The target is an M10 family metallopeptidase C-terminal domain-containing protein from Salmonella enterica, or possibly one domain of it. Its site spans strands, neighbouring loops and a short helical stretch. The binder is an 83-residue minibinder. All structures here are computed models, and the binding outcomes are predictions drawn from them, not measurements.

Target sequence: PENPDTLMDFVSGTDKINVSVAMKNANVGALAFVSEMTGKAGETVLTYDEQSGKGNVAIDLTGDGKADLLIRTYGRVTAEDIVASKN

Starting binder sequence: MSAELLALVEAAIRNSPQFIVIYRRMPDGGTYRLTLRFTTPDGESRTLTFDGVPADRIPPDDLTAEDLLRVVREQLAAREARQ

The two are predicted to dock like this:
């Protein structure tokens, strides 16, 4: 089966997505919010389709220019909604 | 307490680059809804949601693996006690 859980009612500014555990396990120390992947680990692309209301968080954890972690939402996700601290 | 479920969550916290935590502060300001999304070793996607998590269990700037395991153990024990 496909990856089943799109976050159905994500509320920007209220909800947080913590990816710090995934980052630790992938040996990634920081995220960089970018408009497109360039092959550096930690690059994160946030997209939102205004017509459908669907958001997407794509993180390249290995530095190969491809998103290794995908999080799909109903609702916009901003950089402020993502918790990526290792401290 | 479900020892199997705890073991799966612990393994995912320690090993999975696919483990994410979503949390929402509830309108009362004193509790969170905490949702874990992870993949089991079998490749199955799992979601585990805890309601009513006291806000002082969720550090505002970070949720370390250690904090998360402590919260998960507490919440699974509380769930079993409510059986």
């Amino acid at each position: 089966p496909e990856n089943p859980d799109t976050l159905m009612d994500f509320v920007s500014g209220t909800d947080k997505i913590n990816v710090s555990v995934a980052m630790k396990n992938a040996n990634v120390g920081a995220l960089a919010f970018v408009s497109e992947m360039t092959g550096k680990a930690g690059e994160t692309v946030l997209t939102y389709d205004e017509q459908s209301g669907k958001g997407n968080v794509a993180i390249d954890l290995t530095g190969d220019g491809k998103a290794d972690l995908l999080i799909r939402t109903y609702g916009r996700v901003t950089a402020e909604d993502i918790v990526a601290s290792k401290n | 307490m479900s020892a199997e479920l705890l073991a799966l969550v612990e393994a995912a916290i320690r090993n999975s680059p696919q483990f994410i935590v979503i949390y929402r502060r509830m309108p009362d300001g004193g509790t969170y809804r905490l949702t874990l999304r992870f993949t089991t070793p079998d490749g199955e996607s799992r979601t585990l949601t805890f309601d009513g998590v006291p806000a002082d269990r969720i550090p505002p700037d970070d949720l370390t693996a250690e904090d998360l395991l402590r919260v998960v153990r507490e919440q699974l024990a509380a769930r079993e006690a409510r059986q």

Each mutant is made from the best design so far and compared with it. Target residues are marked as such; all others are the binder's.

What is the expected binding outcome of F19D, V21F and T47Y?

Result: Likely impaired, so the starting design stays. In the loop before the first strand, Phe19 packs on target Val21, which Asp19 hardly reaches. Phe21 keeps the backbone hydrogen bond to target Asn18. Tyr47 gains target Met8 and Asp61 makes new contacts, but these may not repay the lost hydrophobic cover.

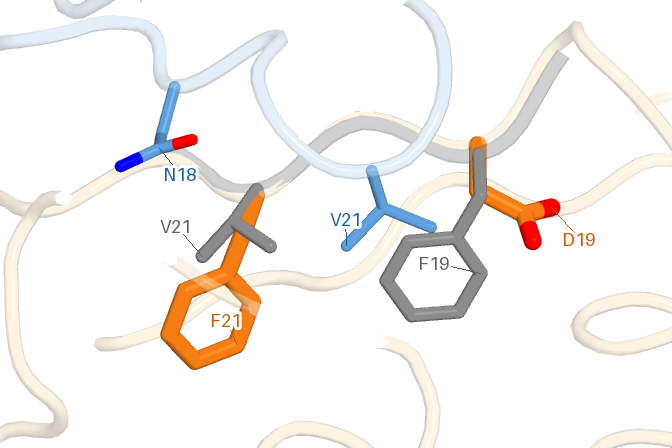
V21F and F19D near target Asn18 and Val21, with old side chains gray, new ones orange and target residues blue. Only one of the repeated predictions is pictured each time, with dashes for its possible hydrogen bonds; the text follows the consensus of the predictions, so the two can differ.

How do N15L, I22Y, R25Q and L68W affect affinity?

Result: No discernible effect is predicted, and none is kept. On the first strand, Tyr22 trades target Leu7 for target Met8, Ile17 and Ile71, while Trp68 reaches target Asn18. Positions 15 and 25 stay peripheral. Added bulk brings no net gain here.

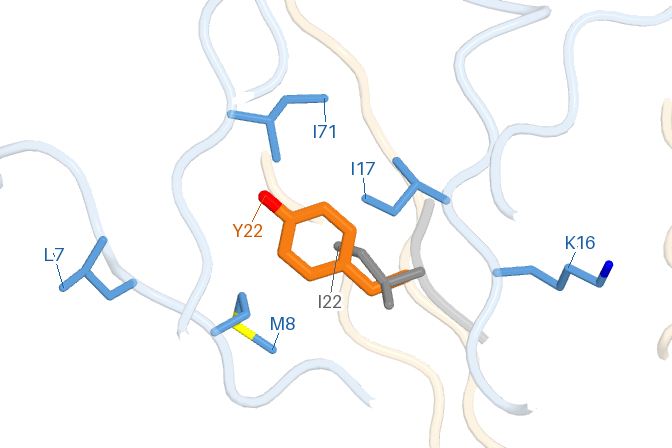
I22Y with target Leu7, Met8, Ile17 and Ile71.

Should N15Q, P17Q, Q18W and R37H go into affinity maturation?

Result: Optional; predicted binding seems unaffected, and they are left out. Gln17 engages target Asn25 and Ala26. Trp18 swaps a hydrogen bond to the backbone of target Asp68 for packing on target Pro4 and Leu69. His37 likewise gives up hydrogen bonds to the target backbone and rests on target Met8. New packing may offset the lost bonds.

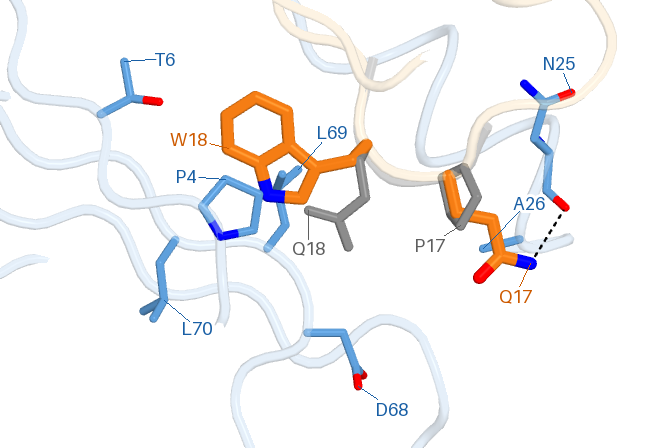
P17Q and Q18W with target Pro4, Asn25, Ala26, Asp68 and Leu69.

Are I13L, N15D and Y23V good or bad news for binding?

Result: Neither, the model predicts, and the starting design stands. Leu13, in the first helix, adds packing on target Val21, while Asp15 stays marginal. Val23 loses the ring's packing on target Lys16 and Asn18 but keeps the backbone hydrogen bond to that lysine, which needs no particular side chain.

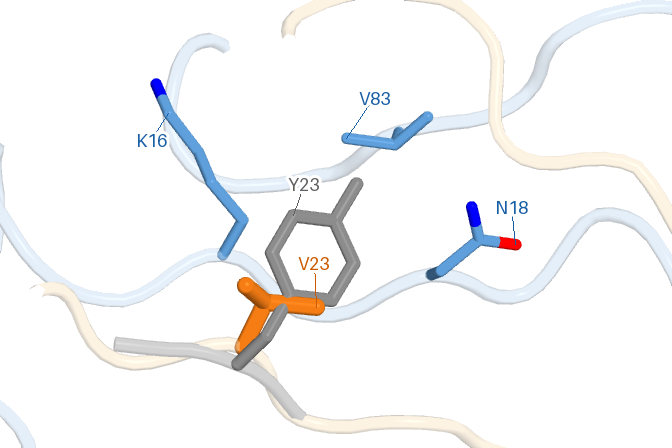
Y23V with target Lys16 and Asn18.

With S16D, I20V and Y23F, should we expect the binder to improve?

Result: Yes, improvement is expected, and this becomes the best design so far. Asp16 keeps the backbone bond to target Asn25, and Val20 still packs on target Leu69 and Ile71. Phe23 packs on target Asn18 but no longer on target Lys16. Pro17 now settles against target Asn25 and Ala26, and Gln18 against target Leu69. The loop may be better seated, though no single substitution can be credited.

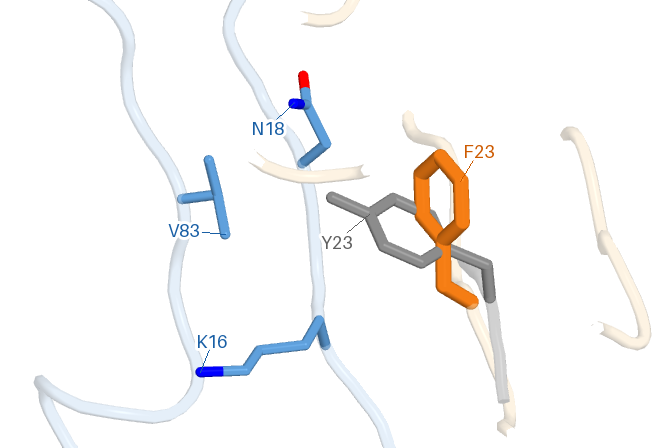
Y23F with target Lys16, Asn18 and Val83.

In the model, do D16E, P17V, V20P and F23H tighten or loosen the complex?

Result: They loosen it greatly and are dropped. Val17 loses packing on target Asn25, His23 shifts from target Asn18 to Lys16, and Pro60 loses its backbone bond to target Asn18. Pro20 still meets target Leu69 and Ile71, but proline lacks an amide hydrogen and may distort a strand that pairs with the target.

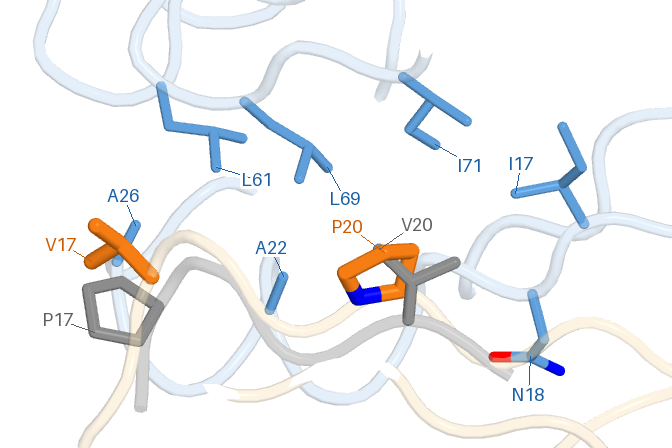
P17V and V20P with target Ala26, Leu69 and Ile71.

How is binding expected to fare with Q18P and F19V?

Result: It is likely impaired, so neither is kept. Pro18 packs on target Leu61 and Leu69 but loses the bond to target Asp68, while Val19 still meets target Val21. Asp16 and Pro17 both let go of the target helix, suggesting a change in loop shape.

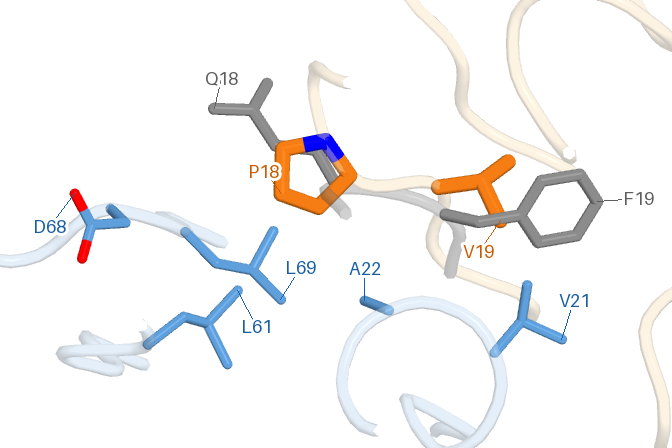
Q18P and F19V with target Val21, Leu61, Asp68 and Leu69.

What do D16N, F19M, R25P and R37M do to affinity?

Result: Predicted affinity is about the same, and the best design so far stands. Asn16 and Met19 preserve their predecessors' contacts. Met37 keeps target Met8 but loses the bond to target Leu70. Pro25 gains packing on target Thr14, and Leu63 gains target Ser20 and Val21, so gains and losses may cancel.

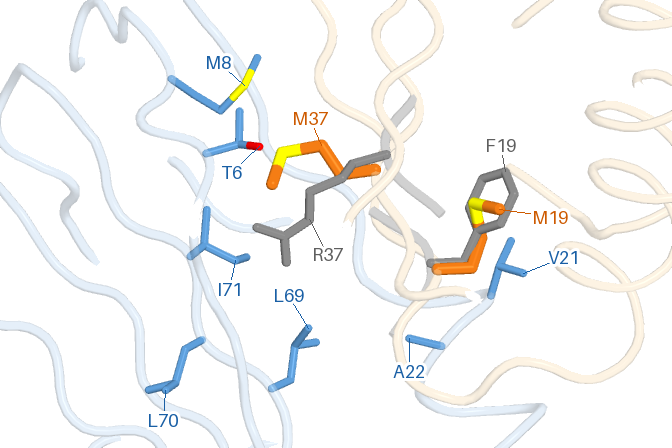
R37M and F19M with target Met8, Val21 and Leu70.

Do P17T, Q18V and L63Y belong in affinity maturation?

Result: No; they seem to undermine predicted binding severely. Pro17, Gln18 and Leu63 are loop residues that pack on the target's Asn25 and Ala26, Leu69, and Asn18, respectively. The mutant cannot be placed reliably on the target, so there are no new contacts to explain the decline.

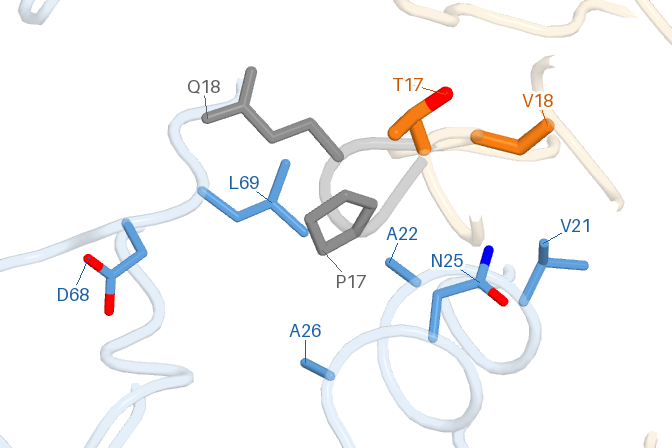
P17T and Q18V laid onto the earlier design's pose, with target Asn25, Ala26, Asp68 and Leu69.

What news do M1S, R14Y, T39R and D62R bring for binding?

Result: Good news, as predicted by the model, and all are carried forward. On the second strand, Arg39 forms a salt bridge with target Asp5, where threonine has no steady contact. Ser1 stays clear, Tyr14 only grazes target Asn25, and Arg62 brushes target Ser85. Positive charge plausibly suits this acidic target, but the bridge is not tested alone.

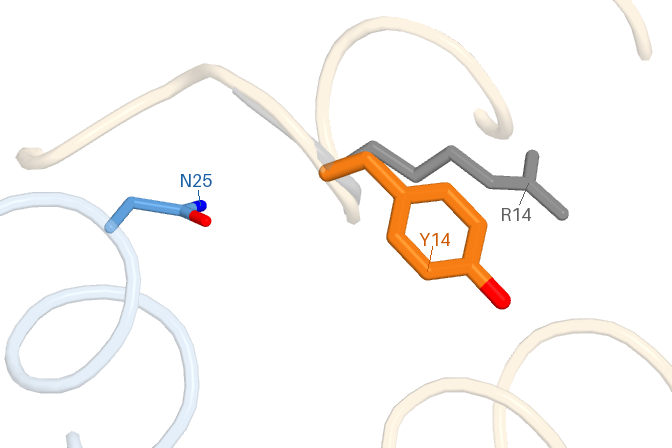
R14Y beside target Asn25.

Should we expect improvement from N15D and Q18E?

Result: No, expect a decline; both are discarded. Glu18 keeps target Leu69 but loses the bond to the backbone of target Asp68. Glutamate lacks glutamine's side-chain hydrogen donor and may be repelled by that aspartate. The peripheral N15D appears earlier in a neutral mutant, making Q18E the likelier cause.

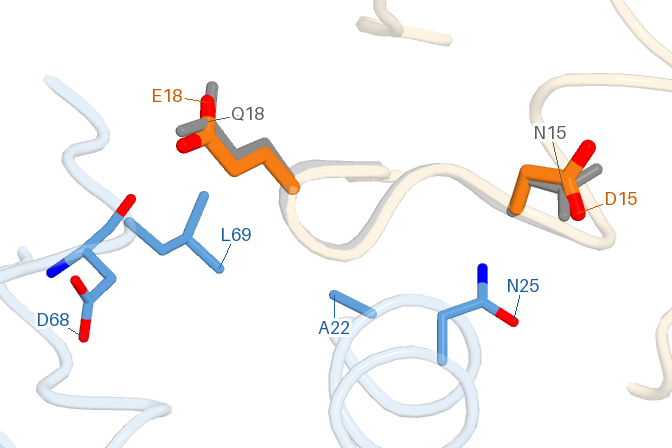
Q18E and N15D with target Asn25, Asp68 and Leu69.

Do D16S, V21F and R37Y tighten or loosen the modelled complex?

Result: They loosen it markedly and are not kept. Tyr37 packs on target Thr6 and Met8 but loses the bond to target Leu70. Phe21 now packs on target Asn18 while Phe23 loses it, suggesting crowding. Ser16 keeps its backbone bond, yet Pro17 comes off the target helix.

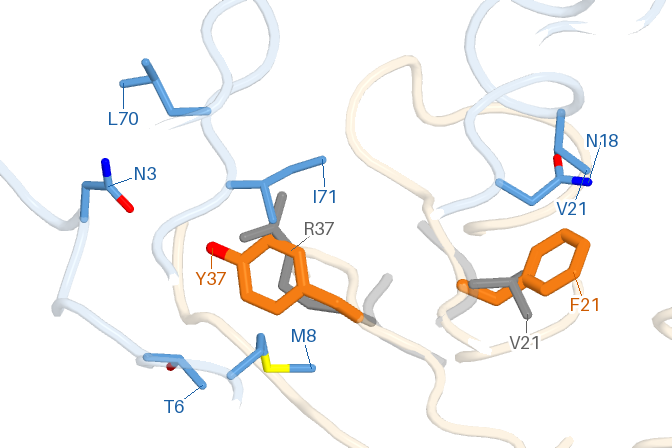
R37Y and V21F with target Thr6, Met8, Asn18 and Leu70.

What binding outcome is expected from D16N and A65N?

Result: Likely impaired, so both are set aside. Asn16 keeps the backbone bond to target Asn25, and Asn65, in the second helix, only skims target Val21 and Lys24. These contacts do not explain the decline.

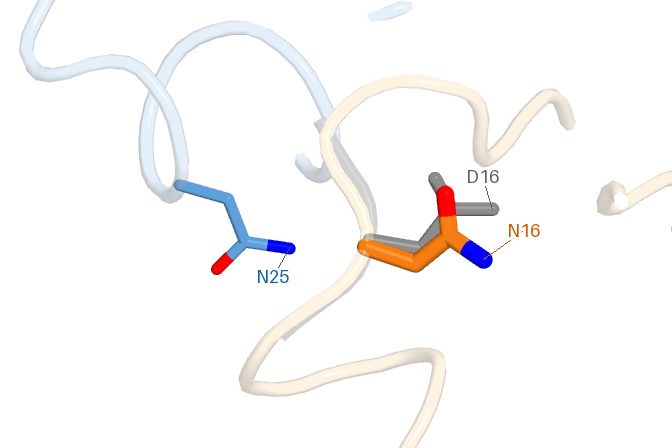
D16N beside target Asn25.

What is the effect of D16E, Q18L and L63N on affinity?

Result: No discernible change is predicted, and none is adopted. Leu18 replaces the hydrogen bond to target Asp68 with packing, while Asn63 largely leaves target Asn18. Arg24 switches its salt bridge from target Asp15 to Asp9. New backbone bonds from Ala12 and Arg25 may balance the packing lost by Val20 and Ile22.

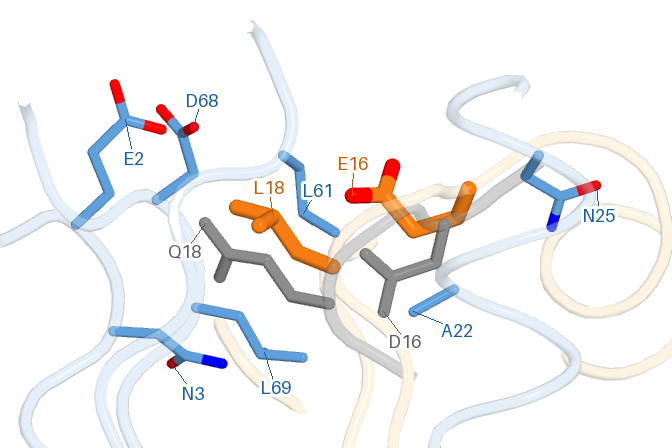
Q18L and D16E with target Asn25, Asp68 and Leu69.

Should affinity maturation include P17R, R37M and R62N?

Result: Optional; modelled binding seems unaffected, and they are omitted. Arg17 packs on target Asn25 and Ala26 as proline does, and position 62 stays marginal. Met37 trades the bond to target Leu70 for packing on target Met8, again suggesting that this bond is replaceable.

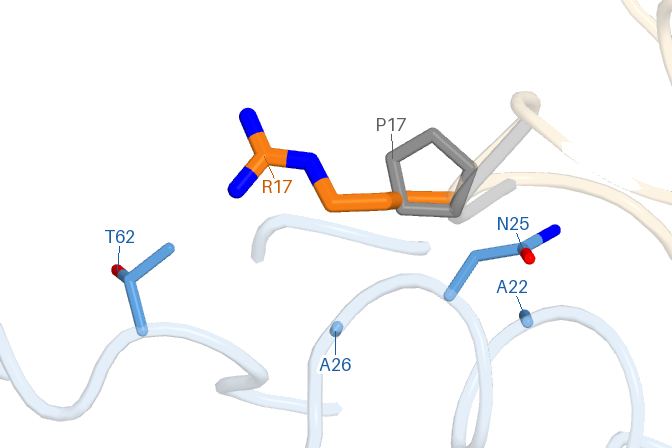
P17R with target Asn25 and Ala26.

Are Q18F, F19I, I22V and L68W good or bad news for binding?

Result: Bad news in the model, so none is kept. Phe18 packs on target Asp68 without a hydrogen bond, and the shorter Val22 leaves target Met8 and Phe10 for Leu7. Ile19 retains target Val21. Trp68 reaches target Asn18 while Phe23 and Pro60 lose it, possibly because the large ring displaces them.

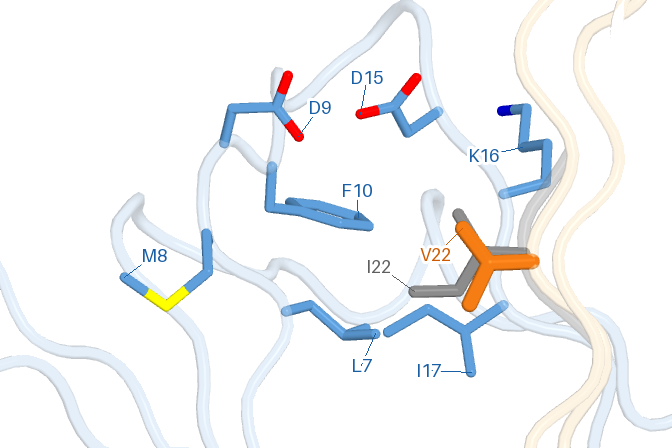
I22V with target Leu7, Met8 and Phe10.

If we introduce R25P and A65R, should the binder improve?

Result: Yes, improvement is expected, and both are carried forward. Pro25 packs on target Thr14, which arginine scarcely reaches. Unlike alanine, Arg65 is long enough to lie against target Val21 and Lys24 and hydrogen-bond to target Asn25. R25P appears earlier in a neutral mutant, which points to Arg65 without proving it.

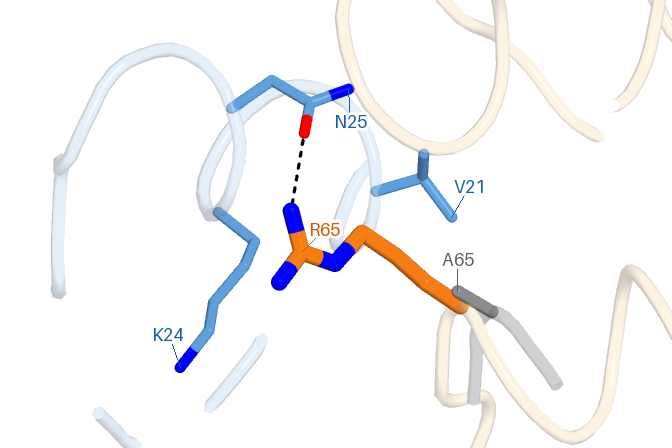
A65R with target Val21, Lys24 and Asn25.

Is the modelled complex tighter or looser with I13L, Q18F and V20E?

Result: Far looser, and the mutant is dropped. Glu20 puts a charge against hydrophobic target Ile71, probably at a high cost in lost hydration. Phe18 again forfeits the bond to target Asp68, and Arg37 loses its bond to target Leu70. Leu13 gains target Val21 as Arg65 loses it.

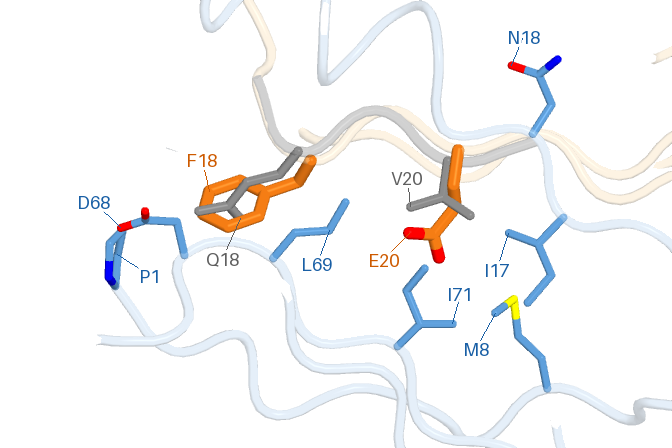
Q18F and V20E with target Asp68, Leu69 and Ile71.

What is the expected outcome of Q18E, P25G and T35R?

Result: Binding is likely impaired, so none is kept. Glu18 again loses the bond to target Asp68, and Gly25 has no side chain to pack on target Thr14. Arg35 adds a salt bridge to target Asp9, apparently too little to compensate, while Arg37 loses target Met8.

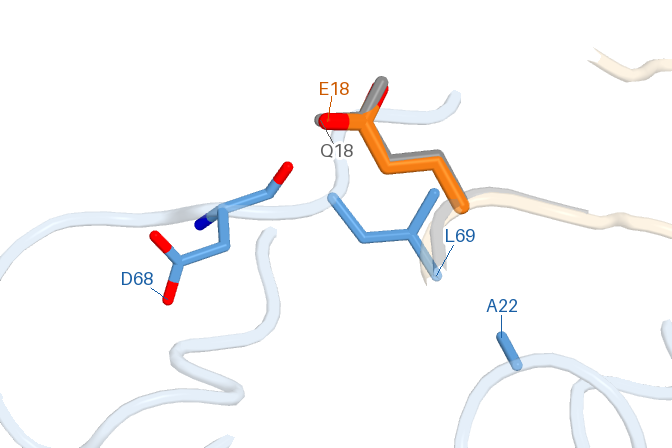
Q18E with target Asp68 and Leu69.

The best design overall carries M1S, R14Y, S16D, I20V, Y23F, R25P, T39R, D62R and A65R. It is predicted to bind far better than the starting design, with a confidently modelled interface.

Final binder sequence: SSAELLALVEAAIYNDPQFVVIFRPMPDGGTYRLTLRFRTPDGESRTLTFDGVPADRIPPDRLTREDLLRVVREQLAAREARQ

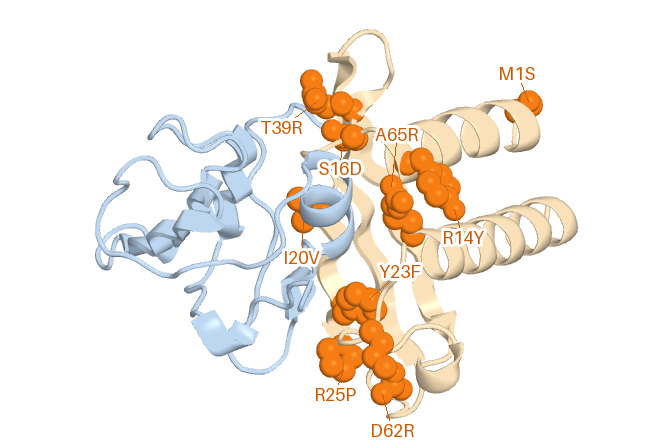
The final complex, with the target pale blue, the binder pale orange and side chains that differ from the start as orange spheres.

The predictions favor a binder whose first strand pairs with the target, through the backbones of Val21 and Phe23 to target Asn18 and Lys16. Along that strand they favor a small hydrophobe at 20 against target Ile71, isoleucine at 22 against target Met8 and Phe10, and phenylalanine at 23. Arg24 meets acidic target Asp15, and Pro25 rests on target Thr14.

At the target helix, they favor backbone bonds from positions 13 and 16 to target Asn25, a well-seated Pro17, phenylalanine or methionine at 19, and the long reach of Arg65. Glutamine suits position 18, although leucine and tryptophan appear in neutral mutants. Position 37 tolerates methionine or histidine in place of arginine. Arg39 arrives with an improvement, but its salt bridge is not among the final model's contacts.

The predictions discourage acidic side chains at 18, 19 and 20, proline at 18 or 20, and phenylalanine at 18 or 21. Because every mutant combines substitutions, each of these preferences is an inference.